# Fitting a nanobody to a helical site on a Nif11 domain protein

A surface that mixes hydrocarbon with charge poses a chemical problem: a binder must cover the nonpolar side chains without stripping water from charged groups that it cannot pair. The largely helical site considered here, on a Nif11 domain-containing protein from a Bdellovibrionales bacterium, placed leucine, isoleucine and methionine among acidic and basic residues. The binder was a 121-residue nanobody.

Target sequence: MESQSQEQNLSPSPFAVQDFYSELATRVSGYNAKLILDMALIEVGFDFTEVSAEEKKLNCDEAKNLCLELIKQGGPAFQVGKNLYHQIQ

Starting nanobody: QVQLQESGGGLVQAGGSLRLSCAASGRTFSITSMGWFRQAPGKEREFVAAIRWSGDITNYADSVKGRFTISRDNAKNTVYLQMNSLKPEDTAVYYCAALARTRDGDYEPYWGQGTQVTVSS

Predicted complex (target, then binder):
């Protein structure tokens, strides 16, 4: 009962991976946005086996974990993670 | 500030091997991870492999798992990408990348200039 505690919320979030890229790219160059995002995806255990990672829709747990990693990185990533996190709840 | 310099690219036959190197200089103690990305003509830049500086945790794109190996030499501030069983589909410019902490504690991205890998059939 208590073991999961909402850890796996598989409901769709409003975001695909592309949305995170687009928000980062408003603040840094597209190349830096790609580097930041892909390294954050690795940190949260994102699987790159999908047909198109950019179009992949994120469930709520995936989107929240990615936001939290961006917040941890600070700088322009912090702002993206913070802003998008608010939109998942 | 971190500077990255790739080497080891070139022309190779399908089935062959290459080893890319990326030497880091500058504030190398601040690096938290390094990796490789590639960009084929007309395509978006894509992740290939990365290594976390602490703990030696590695990750690979599915398209290269089992064929490519990322490794590092901390004494030389260098990462390597050993590329085996190369396919024409691996043809791309390969970019070294790093994340490093600034003096303010934020993470900042750095890129090398890229090295061309061409795999002929």
């Amino acid at each position: 009962m208590e073991s999961q505690s909402q850890e796996q919320n598989l409901s769709p979030s409003p975001f695909a991976v592309q949305d995170f890229y687009s928000e980062l790219a408003t603040r840094v160059s597209g190349y830096n946005a790609k580097l930041i995002l892909d390294m954050a995806l690795i940190e949260v255990g994102f699987d790159f086996t999908e047909v198109s990672a950019e179009e992949k829709k994120l469930n709520c747990d995936e989107a929240k974990n990615l936001c939290l990693e961006l917040i941890k990185q600070g700088g322009p990533a912090f702002q993206v993670g913070k802003n998008l996190y608010h939109q998942i709840q | 500030q971190v500077q990255l310099q790739e080497s080891g690219g070139g022309l190779v036959q399908a089935g062959g091997s290459l080893r890319l190197s990326c030497a880091a200089s500058g504030r190398t103690f601040s690096i938290t991870s390094m990796g490789w990305f590639r960009q084929a003509p007309g395509k978006e830049r894509e992740f290939v492999a990365a290594i976390r500086w602490s703990g030696d945790i590695t990750n690979y794109a599915d398209s290269v798992k089992g064929r490519f190996t990322i490794s590092r030499d901390n004494a030389k501030n260098t990462v390597y990408l050993q590329m085996n069983s190369l396919k024409p589909e691996d043809t791309a410019v390969y970019y070294c990348a790093a994340l490093a902490r600034t003096r303010d504690g934020d993470y900042e991205p750095y890129w090398g200039q890229g090295t061309q890998v061409t795999v002929s059939s």

Residues are numbered sequentially along each chain, without an antibody numbering scheme. All structures and outcomes were computed, and none was confirmed by experiment.

Initially, the binder's framework residues Phe37, Phe47 and Trp111 lay against target residues including Tyr31, Leu35 and Ile42. Of its complementarity-determining regions (CDRs), CDR2 reached target Met39 and Glu43, while CDR3 touched Leu35, Met39 and the stretch from Gln73 to Gly75. Each variant carried substitutions in the binder and was compared with the parent sequence, the best design up to that point.

## 1. Thr32Arg

With Thr32Arg in place, predicted binding was stronger than for the parent sequence. Thr32 in CDR1 had made no lasting contact, whereas the long, cationic arginine formed salt bridges with target Glu43 and Glu69. Pairing with two carboxylates presumably outweighed repulsion from the nearby target Lys72. Binder Gln39 and Asn59 also gained hydrogen bonds, and the variant became the parent sequence.

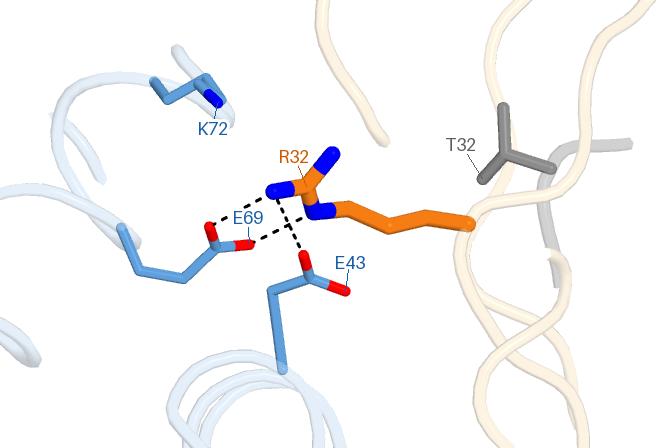
Thr32Arg beside target Glu43, Glu69 and Lys72, with the old side chain in gray, the new one in orange and target residues in blue. Only one of the repeated predictions is pictured each time, with dashes for its possible hydrogen bonds; only those that persist from model to model count as bonds in the text.

## 2. Arg32Trp and Pro109Leu

The binder with Arg32Trp and Pro109Leu was predicted to fall far short of the parent sequence, and no reliable complex emerged. Tryptophan could not reproduce the arginine's salt bridges. Leucine replaced a rigid CDR3 proline that had rested on target Asn32, Leu35 and Ile36. Either loss could have been responsible.

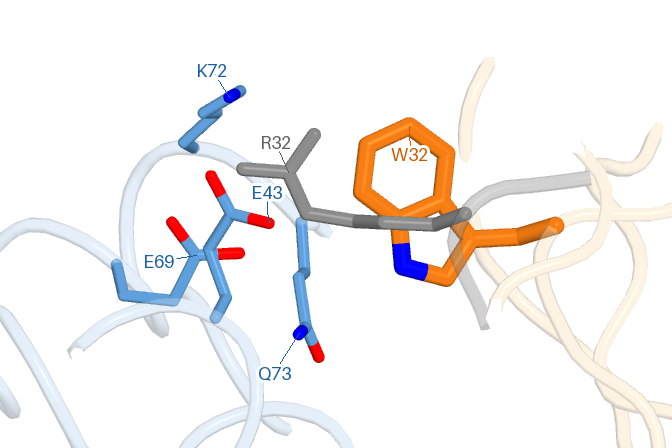
Arg32Trp with target Glu43, Glu69, Lys72 and Gln73.

## 3. Met34Tyr and Tyr110Trp

Met34Tyr with Tyr110Trp was flagged as a probable loss of affinity. Before and after substitution, binder position 34 in CDR1 only grazed target Met39, and position 110 in CDR3 only grazed target Leu35. The larger rings thus added no useful packing. Binder Asn59 lost its hydrogen bond to the backbone of target Phe48, but the contacts offered little further explanation.

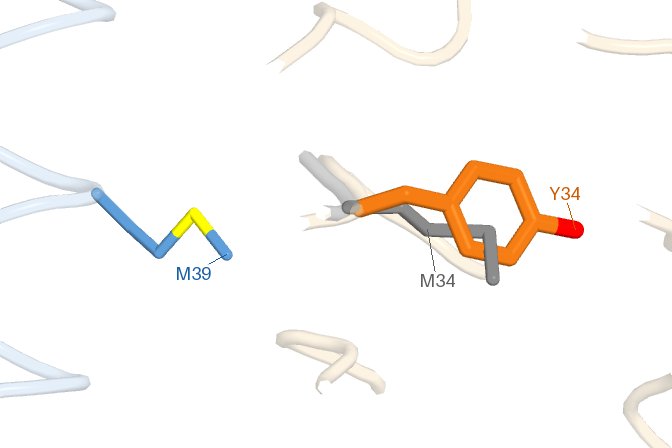
Met34Tyr near target Met39.

## 4. Ala97Leu

With Ala97Leu applied, expected binding was greatly reduced. The alanine, at the base of CDR3, had pressed its methyl group against target Leu35. The variant could not be placed reliably on the target, suggesting that this nonpolar contact had no room for three more carbons.

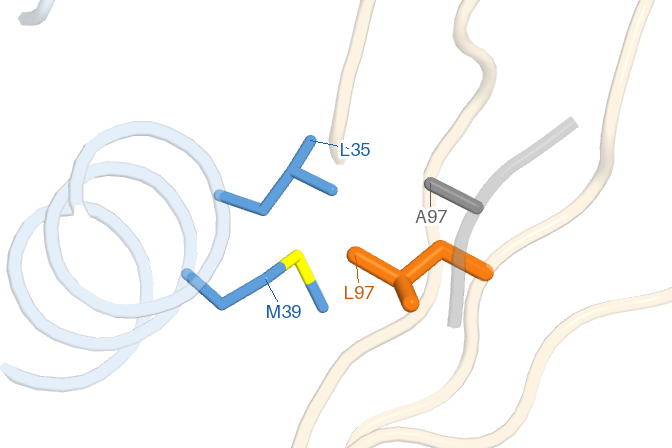
Ala97Leu with target Leu35 and Met39.

## 5. Ile57Leu and Leu99Tyr

The model estimated that Ile57Leu with Leu99Tyr sharply diminished binding, and it left the orientation uncertain. Binder Ile57 in CDR2 had only brushed target Ile42, while Leu99 in CDR3 had lain against target Met39 and Gln73. Replacing that leucine with a broad phenol ring was the likelier disturbance, although its effect was not isolated.

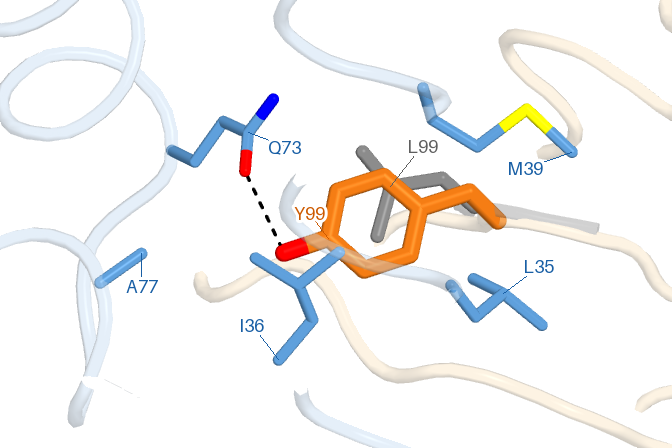
Leu99Tyr among target Leu35, Ile36, Met39, Gln73 and Ala77.

## 6. Gly35His

With Gly35His in place, predicted binding was weaker than for the parent sequence. The CDR1 glycine had hardly reached target Met39; histidine touched target Leu35 and hydrogen-bonded to Asp38. However, binder Arg32 lost its packing on Glu43, Ser33 left Met39, and Gln39 lost its hydrogen bond to target Tyr31. The rigid, polar ring apparently made its contacts at the expense of others.

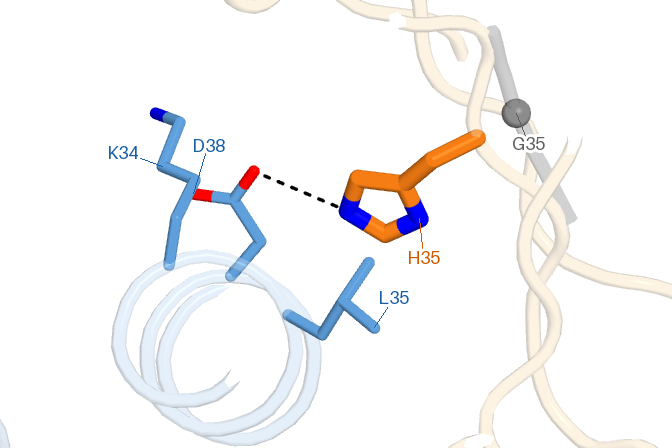
Gly35His with target Lys34, Leu35 and Asp38, the old binder superimposed on the new pose.

## 7. Leu99Lys and Tyr107Arg

The binder with Leu99Lys and Tyr107Arg was predicted to underperform the parent sequence by a wide margin and had no well-defined binding mode. In CDR3, Tyr107 had rested on target Gln73, with a hydrogen bond joining their backbones. Burying lysine against target Met39 may have been costly, as may bringing arginine toward target Lys72.

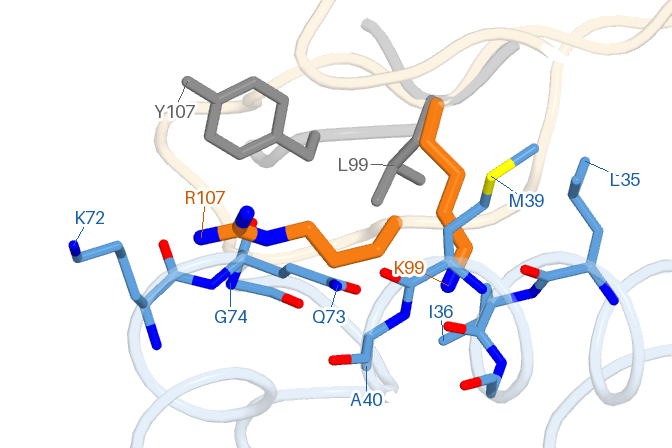
Leu99Lys and Tyr107Arg laid onto the earlier design's pose, with target residues including Met39, Lys72 and Gln73.

## 8. Leu99Pro

Leu99Pro was flagged as probably binding far more loosely than the parent sequence, with no dependable placement. This single substitution showed that the position mattered. Proline lacks both leucine's reach toward target Met39 and Gln73 and a backbone NH, so it may have removed packing and distorted CDR3 together.

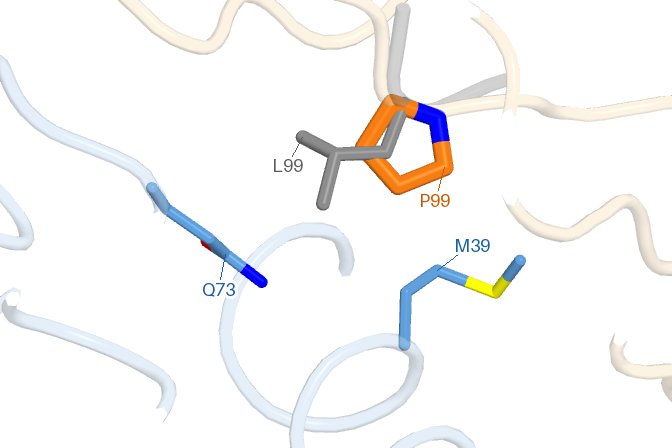
Leu99Pro beside target Met39 and Gln73.

## 9. Ala50Val and Asp106Lys

With Ala50Val and Asp106Lys applied, expected binding fell steeply and the arrangement of the complex became uncertain. Binder Ala50 in CDR2 had touched target Met39, where a branched valine might have been crowded. Asp106 in CDR3 had lain against target Gly74 and Gly75 and hydrogen-bonded to the latter's backbone. Lysine could not accept such a bond.

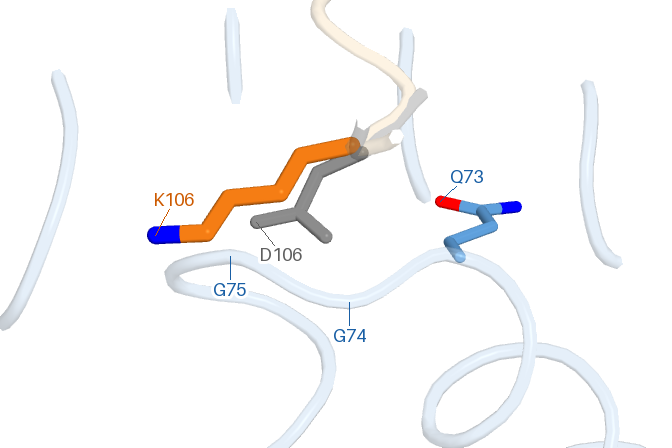
Asp106Lys with target Gln73, Gly74 and Gly75.

## 10. Arg32Lys and Ser33Leu

The model estimated that Arg32Lys with Ser33Leu greatly weakened binding, and it found no convincing complex. Lysine kept the charge but lacked the broad guanidinium group that had spanned target Glu43 and Glu69. Next to it in CDR1, leucine added bulk where a small serine already met target Met39. The two effects could not be separated.

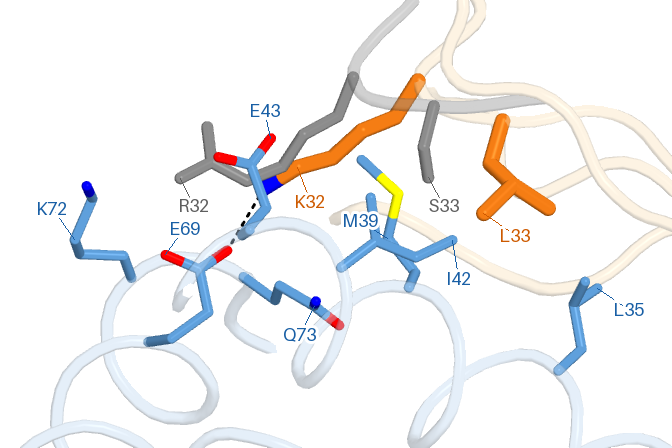
Arg32Lys and Ser33Leu with target residues including Met39, Glu43 and Glu69.

## 11. Ala50His and Ile57Val

With Ala50His and Ile57Val in place, predicted binding was weaker than for the parent sequence. Histidine kept the contact with target Met39 and added Ile42, and valine settled against Ile42 more closely than isoleucine had. Meanwhile, binder Asn59 left Ile42, Phe47 left target Asp38, and Gln39 lost its bond to Tyr31. The new CDR2 packing seemingly displaced existing contacts.

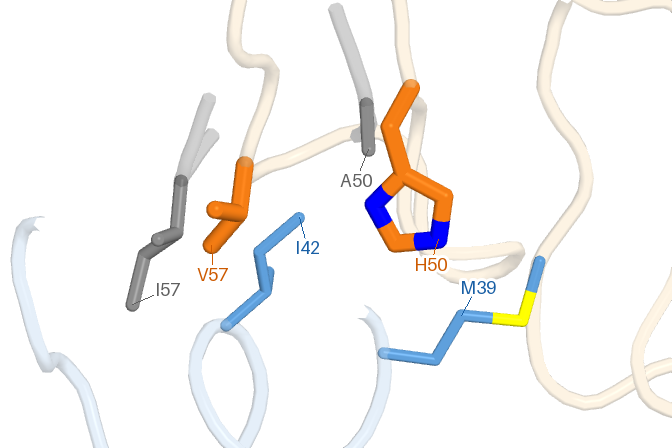
Ala50His and Ile57Val against target Met39 and Ile42.

## 12. Arg32Phe and Asp106Gly

The binder with Arg32Phe and Asp106Gly was predicted to bind far less well than the parent sequence and could not be positioned with confidence. Phenylalanine offered no polar group to target Glu43 or Glu69, and glycine removed the side chain that had met target Gly74 and Gly75. Two polar attachments were thus removed at once.

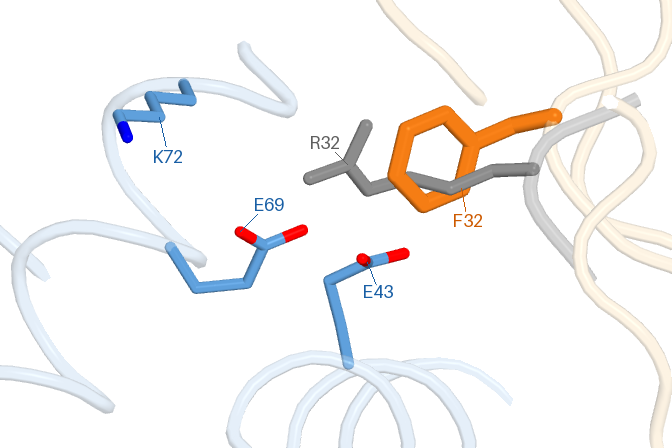
Arg32Phe facing target Glu43, Glu69 and Lys72.

## 13. Ser33Ala and Pro109Asp

Ser33Ala with Pro109Asp was flagged as a probable large loss of affinity, with the binding geometry unresolved. Alanine merely removed a hydroxyl beside target Met39. Aspartate put a carboxylate where proline had covered target Leu35 and Ile36. Dehydrating that charge was a plausible cause, though it was not tested alone.

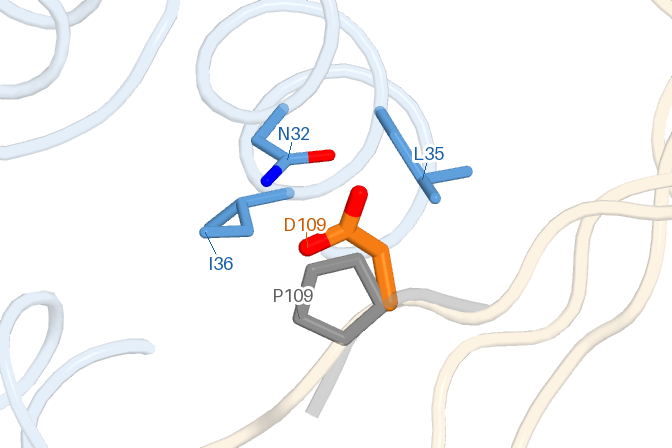
Pro109Asp laid onto the earlier design's pose, with target Asn32, Leu35 and Ile36.

## 14. Ser33Asn and Ala98Thr

With Ser33Asn and Ala98Thr applied, expected binding was greatly enhanced. Asparagine retained serine's contact with target Met39 and added a hydrogen bond to Glu43. Threonine in CDR3, like the alanine before it, scarcely touched target Leu35, but neighboring Leu99 now reached target Ile36, perhaps through a shift in the loop. Binder Ala50, Arg52 and Asn59 each lost a contact. Neither substitution could be credited alone, and both entered the parent sequence.

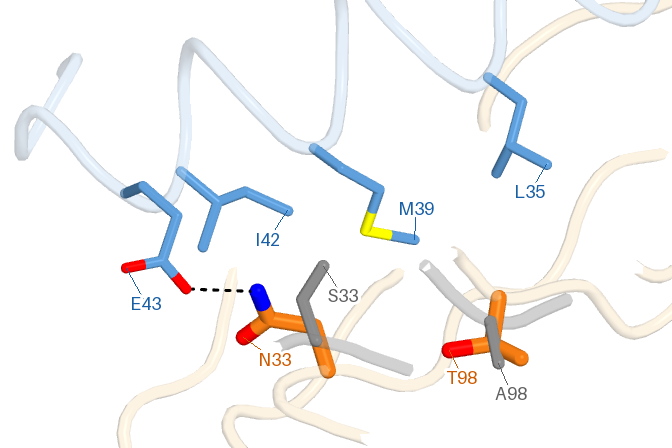
Ser33Asn and Ala98Thr with target Leu35, Met39, Ile42 and Glu43.

## 15. Leu99Trp and Tyr107Trp

The model estimated that Leu99Trp with Tyr107Trp strongly diminished binding. Binder Trp99 kept contact with target Ile36 and Met39 and hydrogen-bonded to Gln73, but gave up target Leu35. Trp107 still lay on Gln73, although the bond between the two backbones gave way to one from its side chain. Binder Asp106 left Gly74, while Asn33 gained contacts. The bulky indoles may have unseated CDR3, but the contacts did not explain so large a loss.

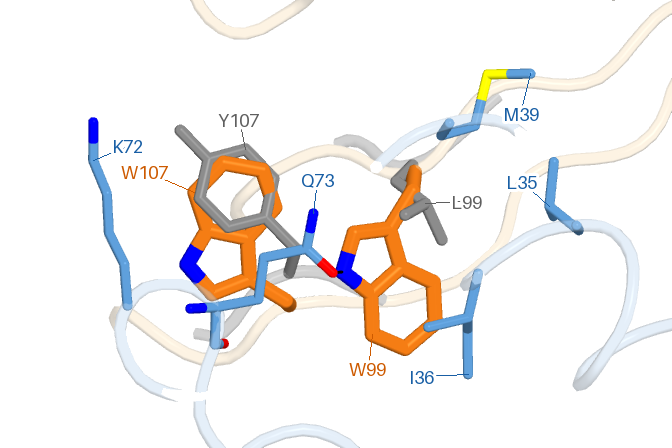
Leu99Trp and Tyr107Trp with target Leu35, Ile36, Met39, Lys72 and Gln73.

## 16. Arg32Phe and Pro109Leu

With Arg32Phe and Pro109Leu in place, predicted binding was far weaker than for the parent sequence, and no trustworthy structure resulted. The salt bridges to target Glu43 and Glu69 were again removed. Binder Pro109 had by now touched only target Asn32, though its ring may still have braced CDR3. As in variant 2, the cause remained ambiguous.

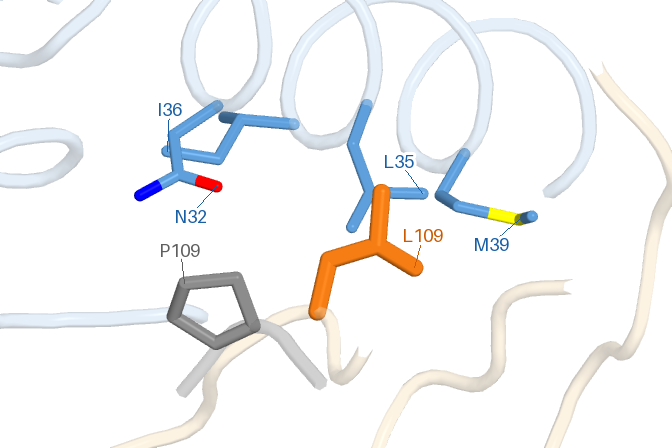
Pro109Leu laid onto the earlier design's pose, with target Asn32, Leu35, Ile36 and Met39.

## 17. Asn33Ser and Gly35Leu

The binder with Asn33Ser and Gly35Leu was predicted to outbind the parent sequence. Restoring serine surrendered the hydrogen bond to target Glu43 but kept the contact with Met39. The new leucine met target Leu35, Met39 and Ile42, where glycine had offered almost nothing, and binder Leu99 regained Gln73. A flexible hydrocarbon probably suited this nonpolar patch better than histidine had, though leucine was not tested alone. Both substitutions were carried forward, together with Arg32 and Thr98.

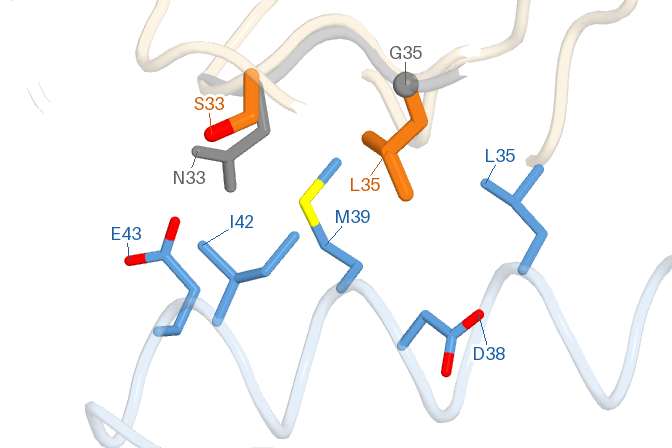
Asn33Ser and Gly35Leu with target Leu35, Asp38, Met39, Ile42 and Glu43.

## 18. Arg32Tyr and Asn59Ile

Arg32Tyr with Asn59Ile was flagged as probably indistinguishable in binding from the parent sequence, which was retained. Tyrosine lost the salt bridges but lay against target Met39 and Glu43, hydrogen-bonded to Glu69 and brought no charge near Lys72. In CDR2, isoleucine touched target Ile42 where asparagine had touched Phe48, and binder Phe47 left Asp38. A positive charge at position 32 therefore appeared dispensable, at least in this combination.

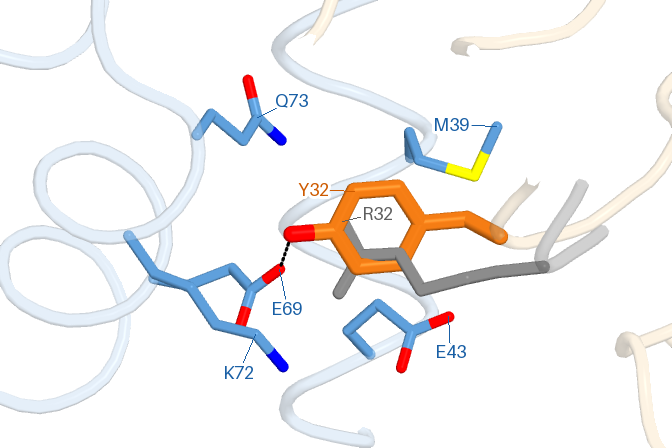
Arg32Tyr with target Met39, Glu43, Glu69, Lys72 and Gln73.

## 19. Arg32Asn and Asp106Gln

With Arg32Asn and Asp106Gln applied, expected binding was reduced. Asparagine, apparently too short to reach the target's glutamates, made no persistent contact. Glutamine only skimmed target Gln73 and Gly75 where aspartate had rested on Gly74, and binder Leu99 lost Gln73. The parent sequence was kept.

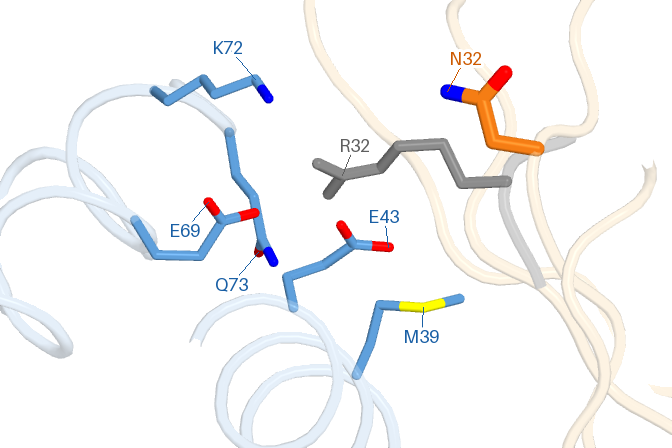
Arg32Asn with target Met39, Glu43, Glu69, Lys72 and Gln73.

## What the predictions favored

The best design was variant 17, which differed from the start by Thr32Arg, Gly35Leu and Ala98Thr. Its predicted binding was far stronger than the starting nanobody's, and its interface was modelled with confidence.

Final sequence: QVQLQESGGGLVQAGGSLRLSCAASGRTFSIRSMLWFRQAPGKEREFVAAIRWSGDITNYADSVKGRFTISRDNAKNTVYLQMNSLKPEDTAVYYCATLARTRDGDYEPYWGQGTQVTVSS

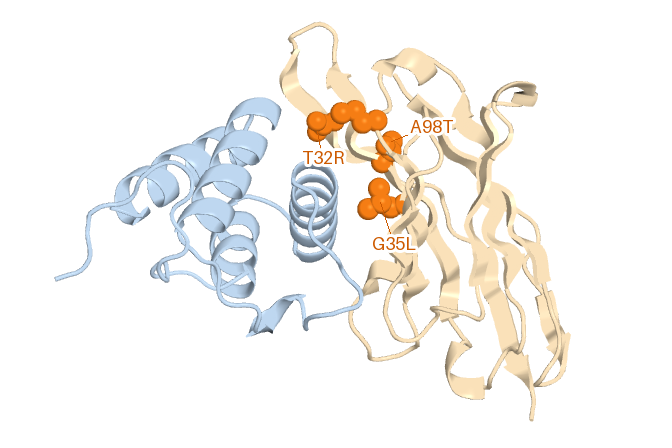
The whole final complex, with the target in pale blue, the binder in pale orange and side chains that differ from the start as orange spheres.

The predictions favored closely fitted hydrocarbon over the target's Leu35, Ile36, Met39 and Ile42. The binder supplied it through leucines at positions 35 and 99 and a small alanine at 97, flanked by framework Phe37, Phe47 and Trp111. Thr98 accompanied the largest gain, although its role remained unclear.

At the target's Glu43 and Glu69, the predictions favored a long hydrogen-bond donor at binder position 32: arginine, or tyrosine when paired with Ile59. Neighboring position 33 accommodated a small polar residue, serine or asparagine. Binder Asp106, Tyr107 and Pro109 covered target Gly74, Gln73 and Asn32 respectively, and every variant that replaced one fared worse, though always with a second substitution present.

The clearest substitutions to avoid in the binder were histidine at 35, leucine at 97 and proline at 99, each unfavorable alone. Paired substitutions also argued against aromatic or charged residues at 99, larger residues at 50, and phenylalanine, tryptophan, lysine or asparagine at 32.